# Fitting a nanobody to a strand edge and its neighboring helices

The exposed edge of a beta strand poses a mixed chemical problem. Its backbone offers hydrogen bonds that water already supplies, so a binder has to replace that water while also accommodating the side chains nearby. On this target, an integrating conjugative element protein from Pseudomonadota, the strand and its neighboring helices mix aromatic rings and aliphatic groups with positively charged arginines.

The target sequence is: MLGSRACLALGTDIWIVTDQQHRVHAPSHARVIELDAPTQIETTLSQGLPANPSDAAAEVRDRLGNRAVSQQLTAAYQGVTDAWRIGIAKIPAVVVDQRYVVYGEPDVAHAMARIQAYRETHP

The starting binder, a 117-residue nanobody, is: QLQLVESGGGLVQAGGSMRLSCAASGFAISVWMGWHRQAPGKQRELVAKILDGIGYYDDSVKGRFTISRDNTKNTVYLQMNSLKVEDTAVYYCAAQIDDPGVHTIYWGQGTQVTVSS

This is the structural model for those sequences.
């Protein structure tokens, strides 16, 4: 199992870059990067804050002390950084091995099939 | 087949300037062209890209670096001013090609930029 899993993971890394306005149905093995996730999380953290700015800041710091919340926000920003790093130009985008990209195809299985066919004729 | 050839790297003193060029050979039109860099022991990071004539920059170089493109020569440039020792890296040209079906990202071989204090 472990050796086989390592071998099968070579050469296949699937990212789906999207946002709330370009939602896609992702397979369980794909990493979903939502470019607007940091904003959505930060908006949620800002709900119901005290009017006083010092008290509001203290409340946000307390909410970020929650490990699950802080991990979610960190992962969301990492996703934006990763999409920026590889130069994703449009969404939705299906990305294989940080190299092969299909834009504008909400059917992820179809996009992956296109990439597979392309790779077979462009080794 | 698209090929990307970088030039212009070398040694420069901190505070200095340097201009990188990347010529794309082939007939394909890119979705974007840009520059990445990789310092020793670090991951490759995007420095700048140009898309639809607009330059986009990493925060660490904003205001110091300018990306531009000459469509008639299919060439992208990176003007680097006010260079810092932290800018030392191998700089890679990159382009994403507007192919029917799949938009492949191509990389150049890289050019070394060394900034000395």
């Amino acid at each position: 199992m472990l050796g086989s899993r390592a071998c099968l993971a070579l050469g296949t890394d699937i990212w789906i870059v999207t946002d709330q306005q370009h939602r896609v149905h992702a397979p369980s093995h794909a990493r979903v990067i939502e470019l607007d996730a940091p904003t959505q999380i930060e908006t949620t953290l800002s709900q119901g804050l005290p009017a006083n700015p010092s008290d509001a800041a203290a409340e946000v710091r307390d909410r970020l002390g929650n490990r699950a919340v802080s991990q979610q926000l960190t992962a969301a920003y990492q996703g934006v950084t990763d999409a920026w790093r590889i130069g994703i130009a449009k969404i939705p985008a299906v990305v294989v091995d940080q190299r092969y990209v299909v834009y504008g195809e909400p059917d992820v299985a179809h996009a992956m099939a296109r990439i597979q066919a392309y790779r077979e004729t462009h080794p | 087949q698209l090929q990307l050839v970088e030039s212009g790297g070398g040694l420069v003193q901190a505070g200095g300037s340097m201009r990188l060029s990347c010529a794309a050979s082939g007939f394909a039109i890119s979705v974007w062209m840009g520059w990445h860099r990789q310092a020793p022991g670090k991951q490759r990071e995007l420095v700048a890209k140009i898309l639809d004539g607009i330059g986009y920059y990493d925060d660490s170089v904003k205001g110091r670096f300018t990306i531009s493109r000459d469509n008639t020569k299919n060439t992208v440039y990176l003007q680097m001013n006010s260079l810092k020792v932290e800018d030392t890296a191998v700089y890679y040209c990159a382009a994403q090609i507007d192919d029917p079906g799949v938009h492949t990202i191509y990389w150049g071989q890289g050019t070394q930029v060394t900034v000395s204090s």

Residues are numbered sequentially along each chain, without an antibody numbering scheme, and CDR1, CDR2 and CDR3 are the nanobody's variable loops. Nothing here is measured in a lab: both the structures and the effects on binding are computed predictions. Each mutant is made from, and compared with, the best design so far, called the working design.

## 1. Q96L

What does Q96L do to binding? It is predicted to impair it.

In the binder's CDR3, Q96 lies against target Y103 and hydrogen-bonds to it. Leucine has a similar size but no polar group, so it cannot make that bond. This may explain the loss, though the mutant cannot be placed reliably on the target. Glutamine stays.

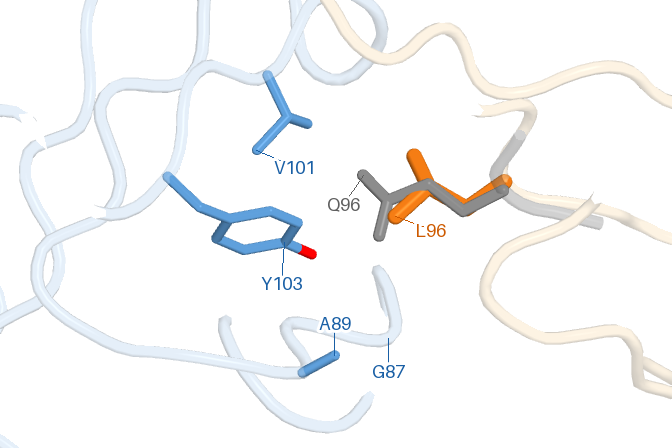
Q96L near target G87, A89, V101 and Y103, with the old side chain in gray, the new one in orange and target residues in blue. Only one of the repeated predictions is pictured each time, with dashes for its possible hydrogen bonds; a bond that most other predictions lack is treated as absent in the text.

## 2. I105L

Is I105L good or bad for binding? Very good, according to the prediction.

I105 in CDR3 pairs its backbone with that of target R99. Leucine keeps the pairing, adds a further hydrogen bond from its backbone to R99, and nestles against target I86 and R99. Binder K49 also gains a hydrogen bond to the backbone of target G87. Leucine branches one carbon farther from the backbone than isoleucine, which probably lets the same greasy bulk fit better. I105L enters the working design.

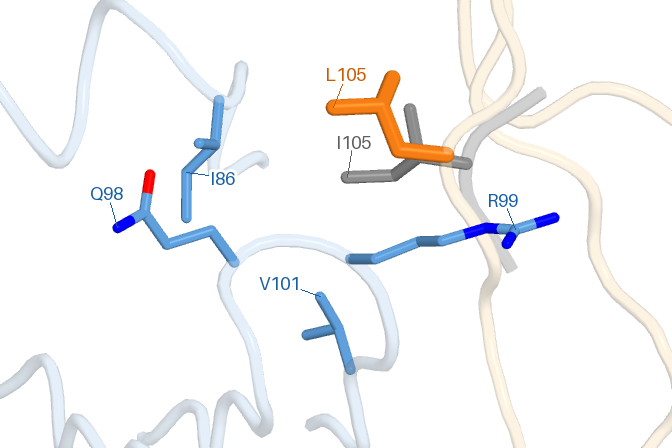
I105L beside target I86, Q98, R99 and V101.

## 3. V102D

Does V102D make the binder less sticky? Yes, it is predicted to be far less sticky.

The binder's V102, in CDR3, sits among target Y100, R114, I115 and Y118. The mutant has no dependable bound structure, but a likely cause is the cost of pulling a charged carboxylate out of water and into largely nonpolar surroundings, even with an arginine close by. Valine stays.

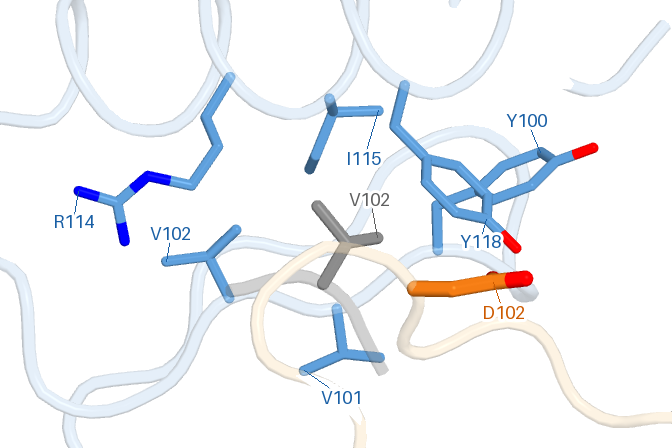
V102D laid onto the earlier design's pose, among target Y100, R114, I115 and Y118.

## 4. T104P

Which way does binding move with T104P? Upward: predicted binding improves.

In the working design, CDR3 residue T104 touches target R99 and Y100. Proline instead rests against target Y100 and Y118. Its nonpolar ring suits aromatic neighbors, and its restricted backbone may help hold the loop in shape. T104P is carried forward with I105L.

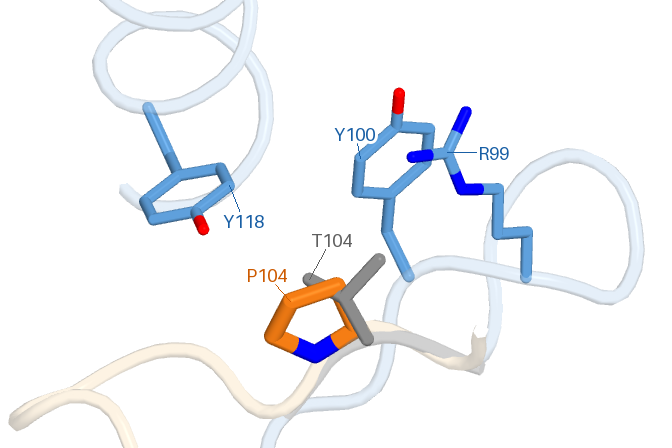
T104P with target R99, Y100 and Y118.

## 5. W32T

How does W32T affect binding? It severely weakens predicted binding.

W32 in CDR1 covers target G87 and hydrogen-bonds to its backbone. Glycine leaves the main chain accessible to a broad, flat indole ring. Threonine is probably too short to do either job, although the mutant's position on the target is uncertain. Tryptophan is retained.

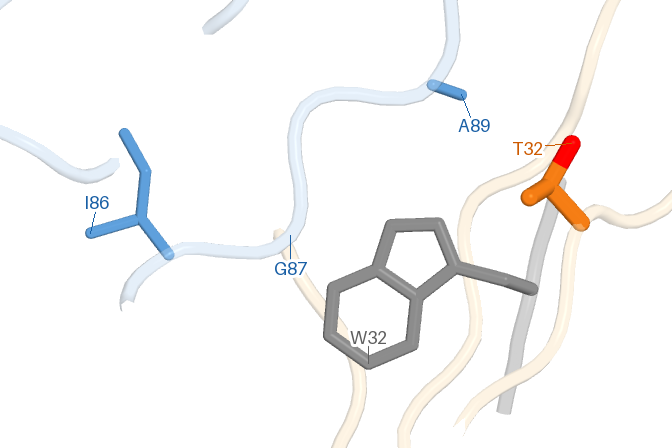
W32T next to target I86, G87 and A89.

## 6. V102Y

Is V102Y good or bad for binding? Bad, by a large predicted margin.

Tyrosine at this CDR3 position keeps valine's contacts with target R114 and Y118 but loses those with Y100 and I115. Elsewhere, binder K49 comes into contact with target W84. The long aromatic side chain seems a poor match for the space valine occupies, and the mutation is dropped.

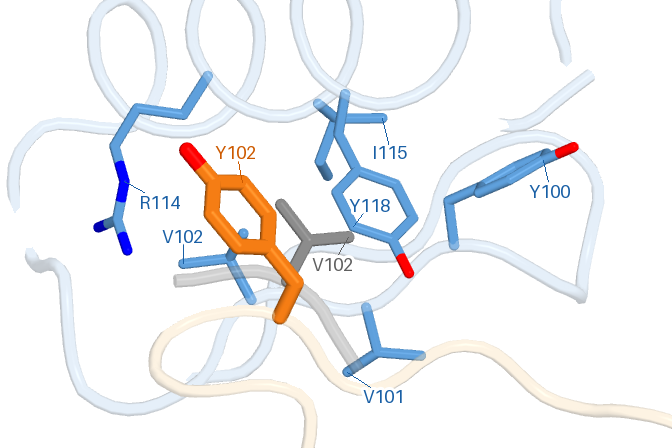
V102Y among target Y100, R114, I115 and Y118.

## 7. Y57F

Is the binder less sticky with Y57F? No, it is expected to be about equally sticky.

Y57 in CDR2 only grazes target W84, and so does phenylalanine. The hydroxyl that distinguishes them apparently contributes little to the interface. The working design keeps tyrosine.

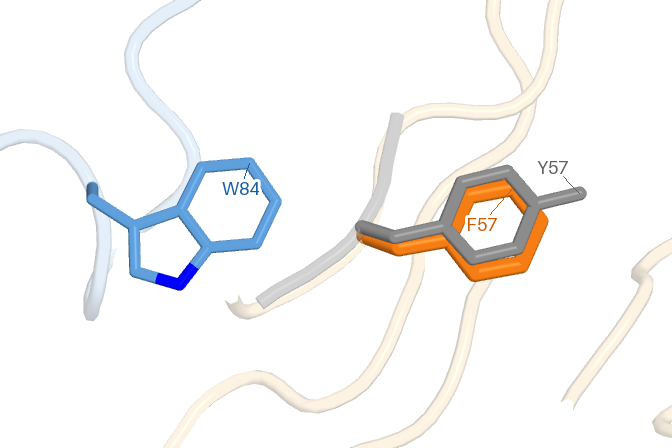
Y57F and target W84.

## 8. V102F

In which direction does V102F shift binding? Sharply downward, in the prediction.

Phenylalanine still reaches target Y100, I115 and Y118, and exchanges R114 for the target's own V102. Meanwhile, binder P104 loses its contact with target Y100. The ring is hydrophobic, but its bulk may displace the neighboring part of CDR3. With tyrosine also faring badly, size looks like the shared problem. Valine remains.

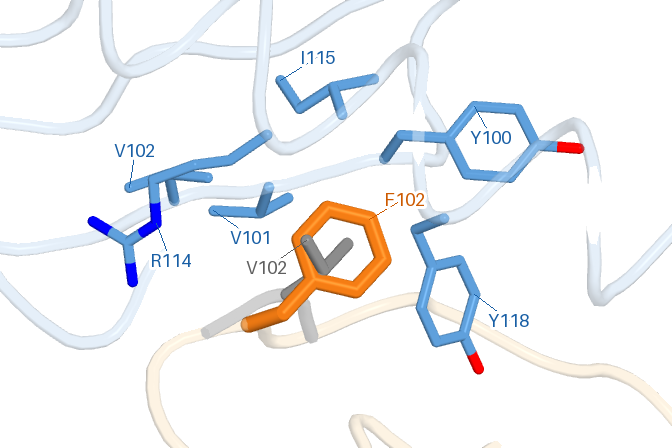
Binder mutation V102F among target Y100, V102, R114, I115 and Y118.

## 9. Y56P

What does Y56P do to binding? It is predicted to impair it greatly.

Both tyrosine and proline at this CDR2 position touch target W84, and the losses appear elsewhere. Binder Q43 no longer rests against target R85, binder L46 loses its backbone hydrogen bond to target W84, and binder K49 loses its bond to the backbone of target I88. Proline restricts the main chain and lacks an amide hydrogen, so it may distort this face of the nanobody. The mutation is set aside.

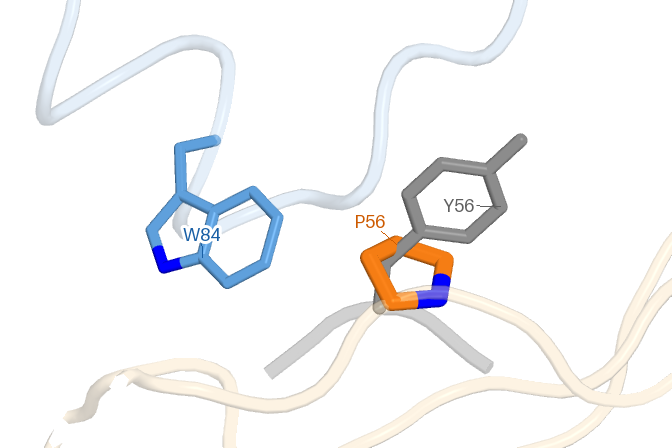
Y56P beside target W84.

## 10. D58M

Is D58M good or bad for binding? Neither: computed binding is about the same.

D58 in CDR2 lies against target W84, as does the methionine that replaces it. A greasier neighbor for tryptophan might seem attractive, but it reaches no new target residue. Aspartate stays.

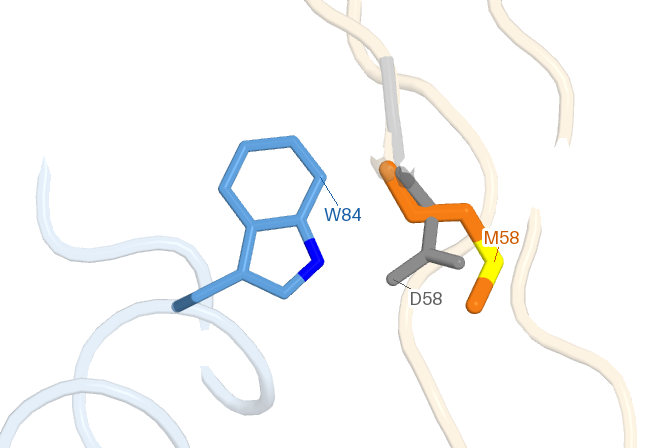
D58M beside target W84.

## 11. P104W

Does the binder become less sticky with P104W? Yes, it is predicted to be less sticky.

Tryptophan preserves this CDR3 proline's contacts with target Y100 and Y118, reaches target R99, and hydrogen-bonds to Y118. Binder H103 also gains a hydrogen bond to the backbone of target V101. These contacts do not explain the decline. The loss of proline's rigidity is one possibility, and proline is kept.

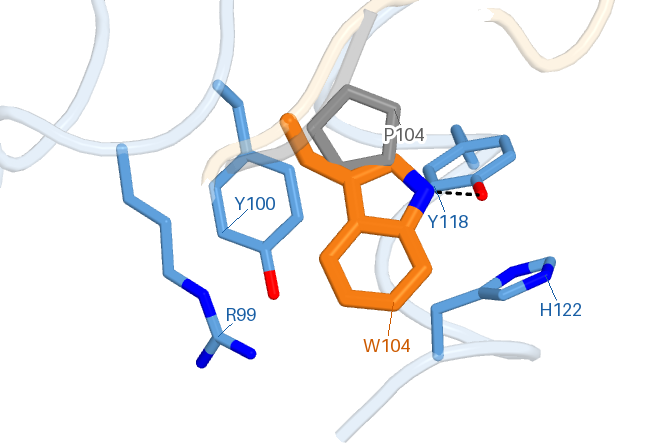
P104W with target R99, Y100, Y118 and H122.

## 12. V102T

Which way does V102T move binding? Downward: predicted binding deteriorates.

Threonine has nearly valine's shape, with a hydroxyl in place of a methyl group. It keeps the contact with target Y118 but gives up Y100, R114 and I115. The hydrogen bond from binder D99 to target Y118 disappears, while binder Y106 forms one. The penalty is milder than for aspartate or the aromatics, suggesting that compact shape and nonpolar character both matter. The working design is unchanged.

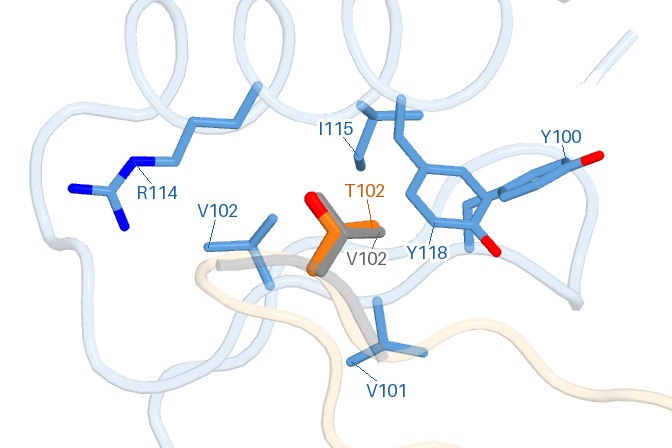
V102T among target Y100, R114, I115 and Y118.

## 13. G101S

What effect does G101S have on binding? It leaves predicted binding essentially unchanged.

G101 in CDR3 only brushes target V102 and R114. With serine, the backbone here hydrogen-bonds to R114, but binder D99 loses its bond to target Y118. The gain and loss may offset each other, and glycine stays.

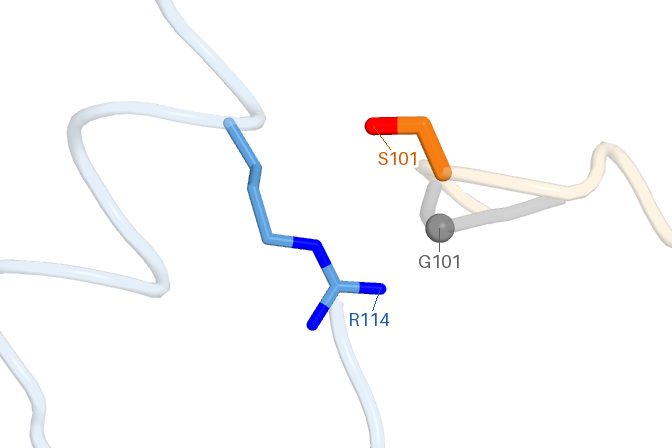
G101S near target R114.

## 14. G101E

Is G101E good or bad for binding? Neither, as far as the prediction can tell.

Where glycine makes only glancing contact, glutamate forms a backbone hydrogen bond and a salt bridge with target R114. Binder H103 gains a bond to the backbone of target V101, while binder D99 again loses its bond to target Y118. Salt bridges must compete with water and often yield little net benefit, which may be the case here. G101E is not carried forward.

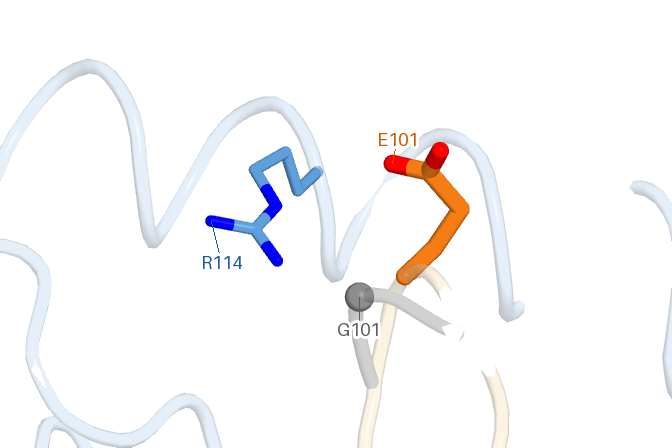
G101E near target R114.

## 15. L105E

Does L105E leave the binder less sticky? Yes, it is expected to be much less sticky.

L105 in CDR3 leans on target I86 and R99 while its backbone bonds to R99. Glutamate could in principle pair with the arginine, but it would also bring a charge next to the nonpolar isoleucine. No trustworthy bound arrangement emerges, so lost hydrophobic packing is only an inference. Leucine stays.

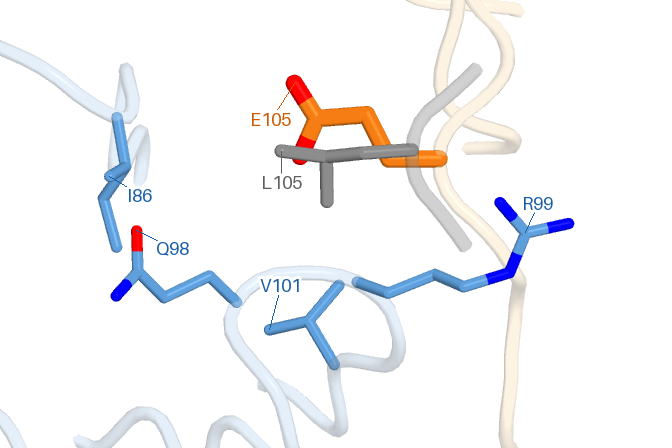
L105E beside target I86, Q98, R99 and V101.

## 16. P100D

In which direction does P100D take binding? Upward: modelled binding improves.

P100 in CDR3 has no consistent contact with the target. With aspartate, the backbone here hydrogen-bonds to target R114. Binder H103 gains a bond to the backbone of target V101, although binder V102 loses contact with target I115. Removing proline may let the loop settle differently, and a negative charge may suit the arginine's neighborhood, though no salt bridge appears. P100D joins the working design.

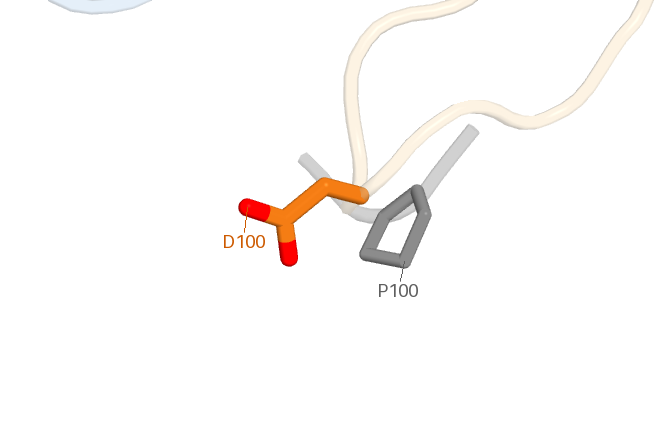
P100D, with no target residue close enough to be drawn.

## What this target wants from a binder

The best design overall combines P100D, T104P and I105L. It is predicted to bind far better than the starting nanobody, and its interface is modelled with confidence.

Its sequence is: QLQLVESGGGLVQAGGSMRLSCAASGFAISVWMGWHRQAPGKQRELVAKILDGIGYYDDSVKGRFTISRDNTKNTVYLQMNSLKVEDTAVYYCAAQIDDDGVHPLYWGQGTQVTVSS

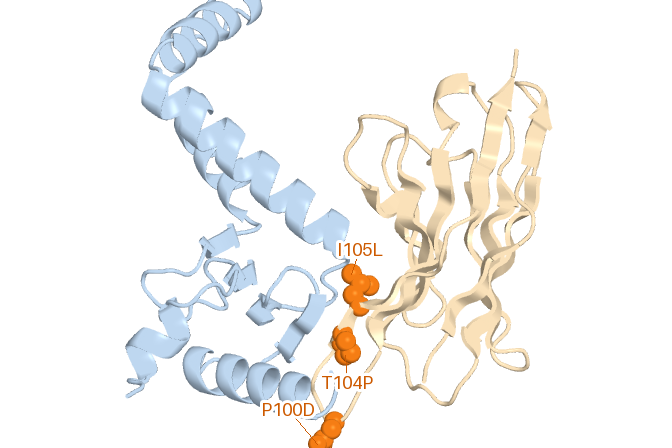
The whole final complex, with the target in pale blue, the binder in pale orange and side chains that differ from the start as orange spheres.

The predictions favor a CDR3 that runs along the target's strand, with the backbones of binder H103 and L105 pairing with target V101 and R99. Around that pairing, they favor leucine at binder position 105 against target I86, proline at 104 against target Y100 and Y118, and compact, nonpolar valine at 102. Binder position 96 does better with a hydrogen-bonding glutamine than with leucine, and position 100 does better with aspartate than with proline.

The target's stretch from W84 to I88 supports the rest of the interface. Here the predictions favor the binder's broad W32 over target G87, and Y56 beside target W84, with binder H36, Q43, L46 and K49 supplying hydrogen bonds. Binder positions 57, 58 and 101 tolerate the substitutions tried, without a clear benefit.

For predicted binding, the binder changes to avoid are a negative charge at 102 or 105, an aromatic ring or polar group at 102, tryptophan in place of proline at 104, a small side chain at 32, and proline at 56.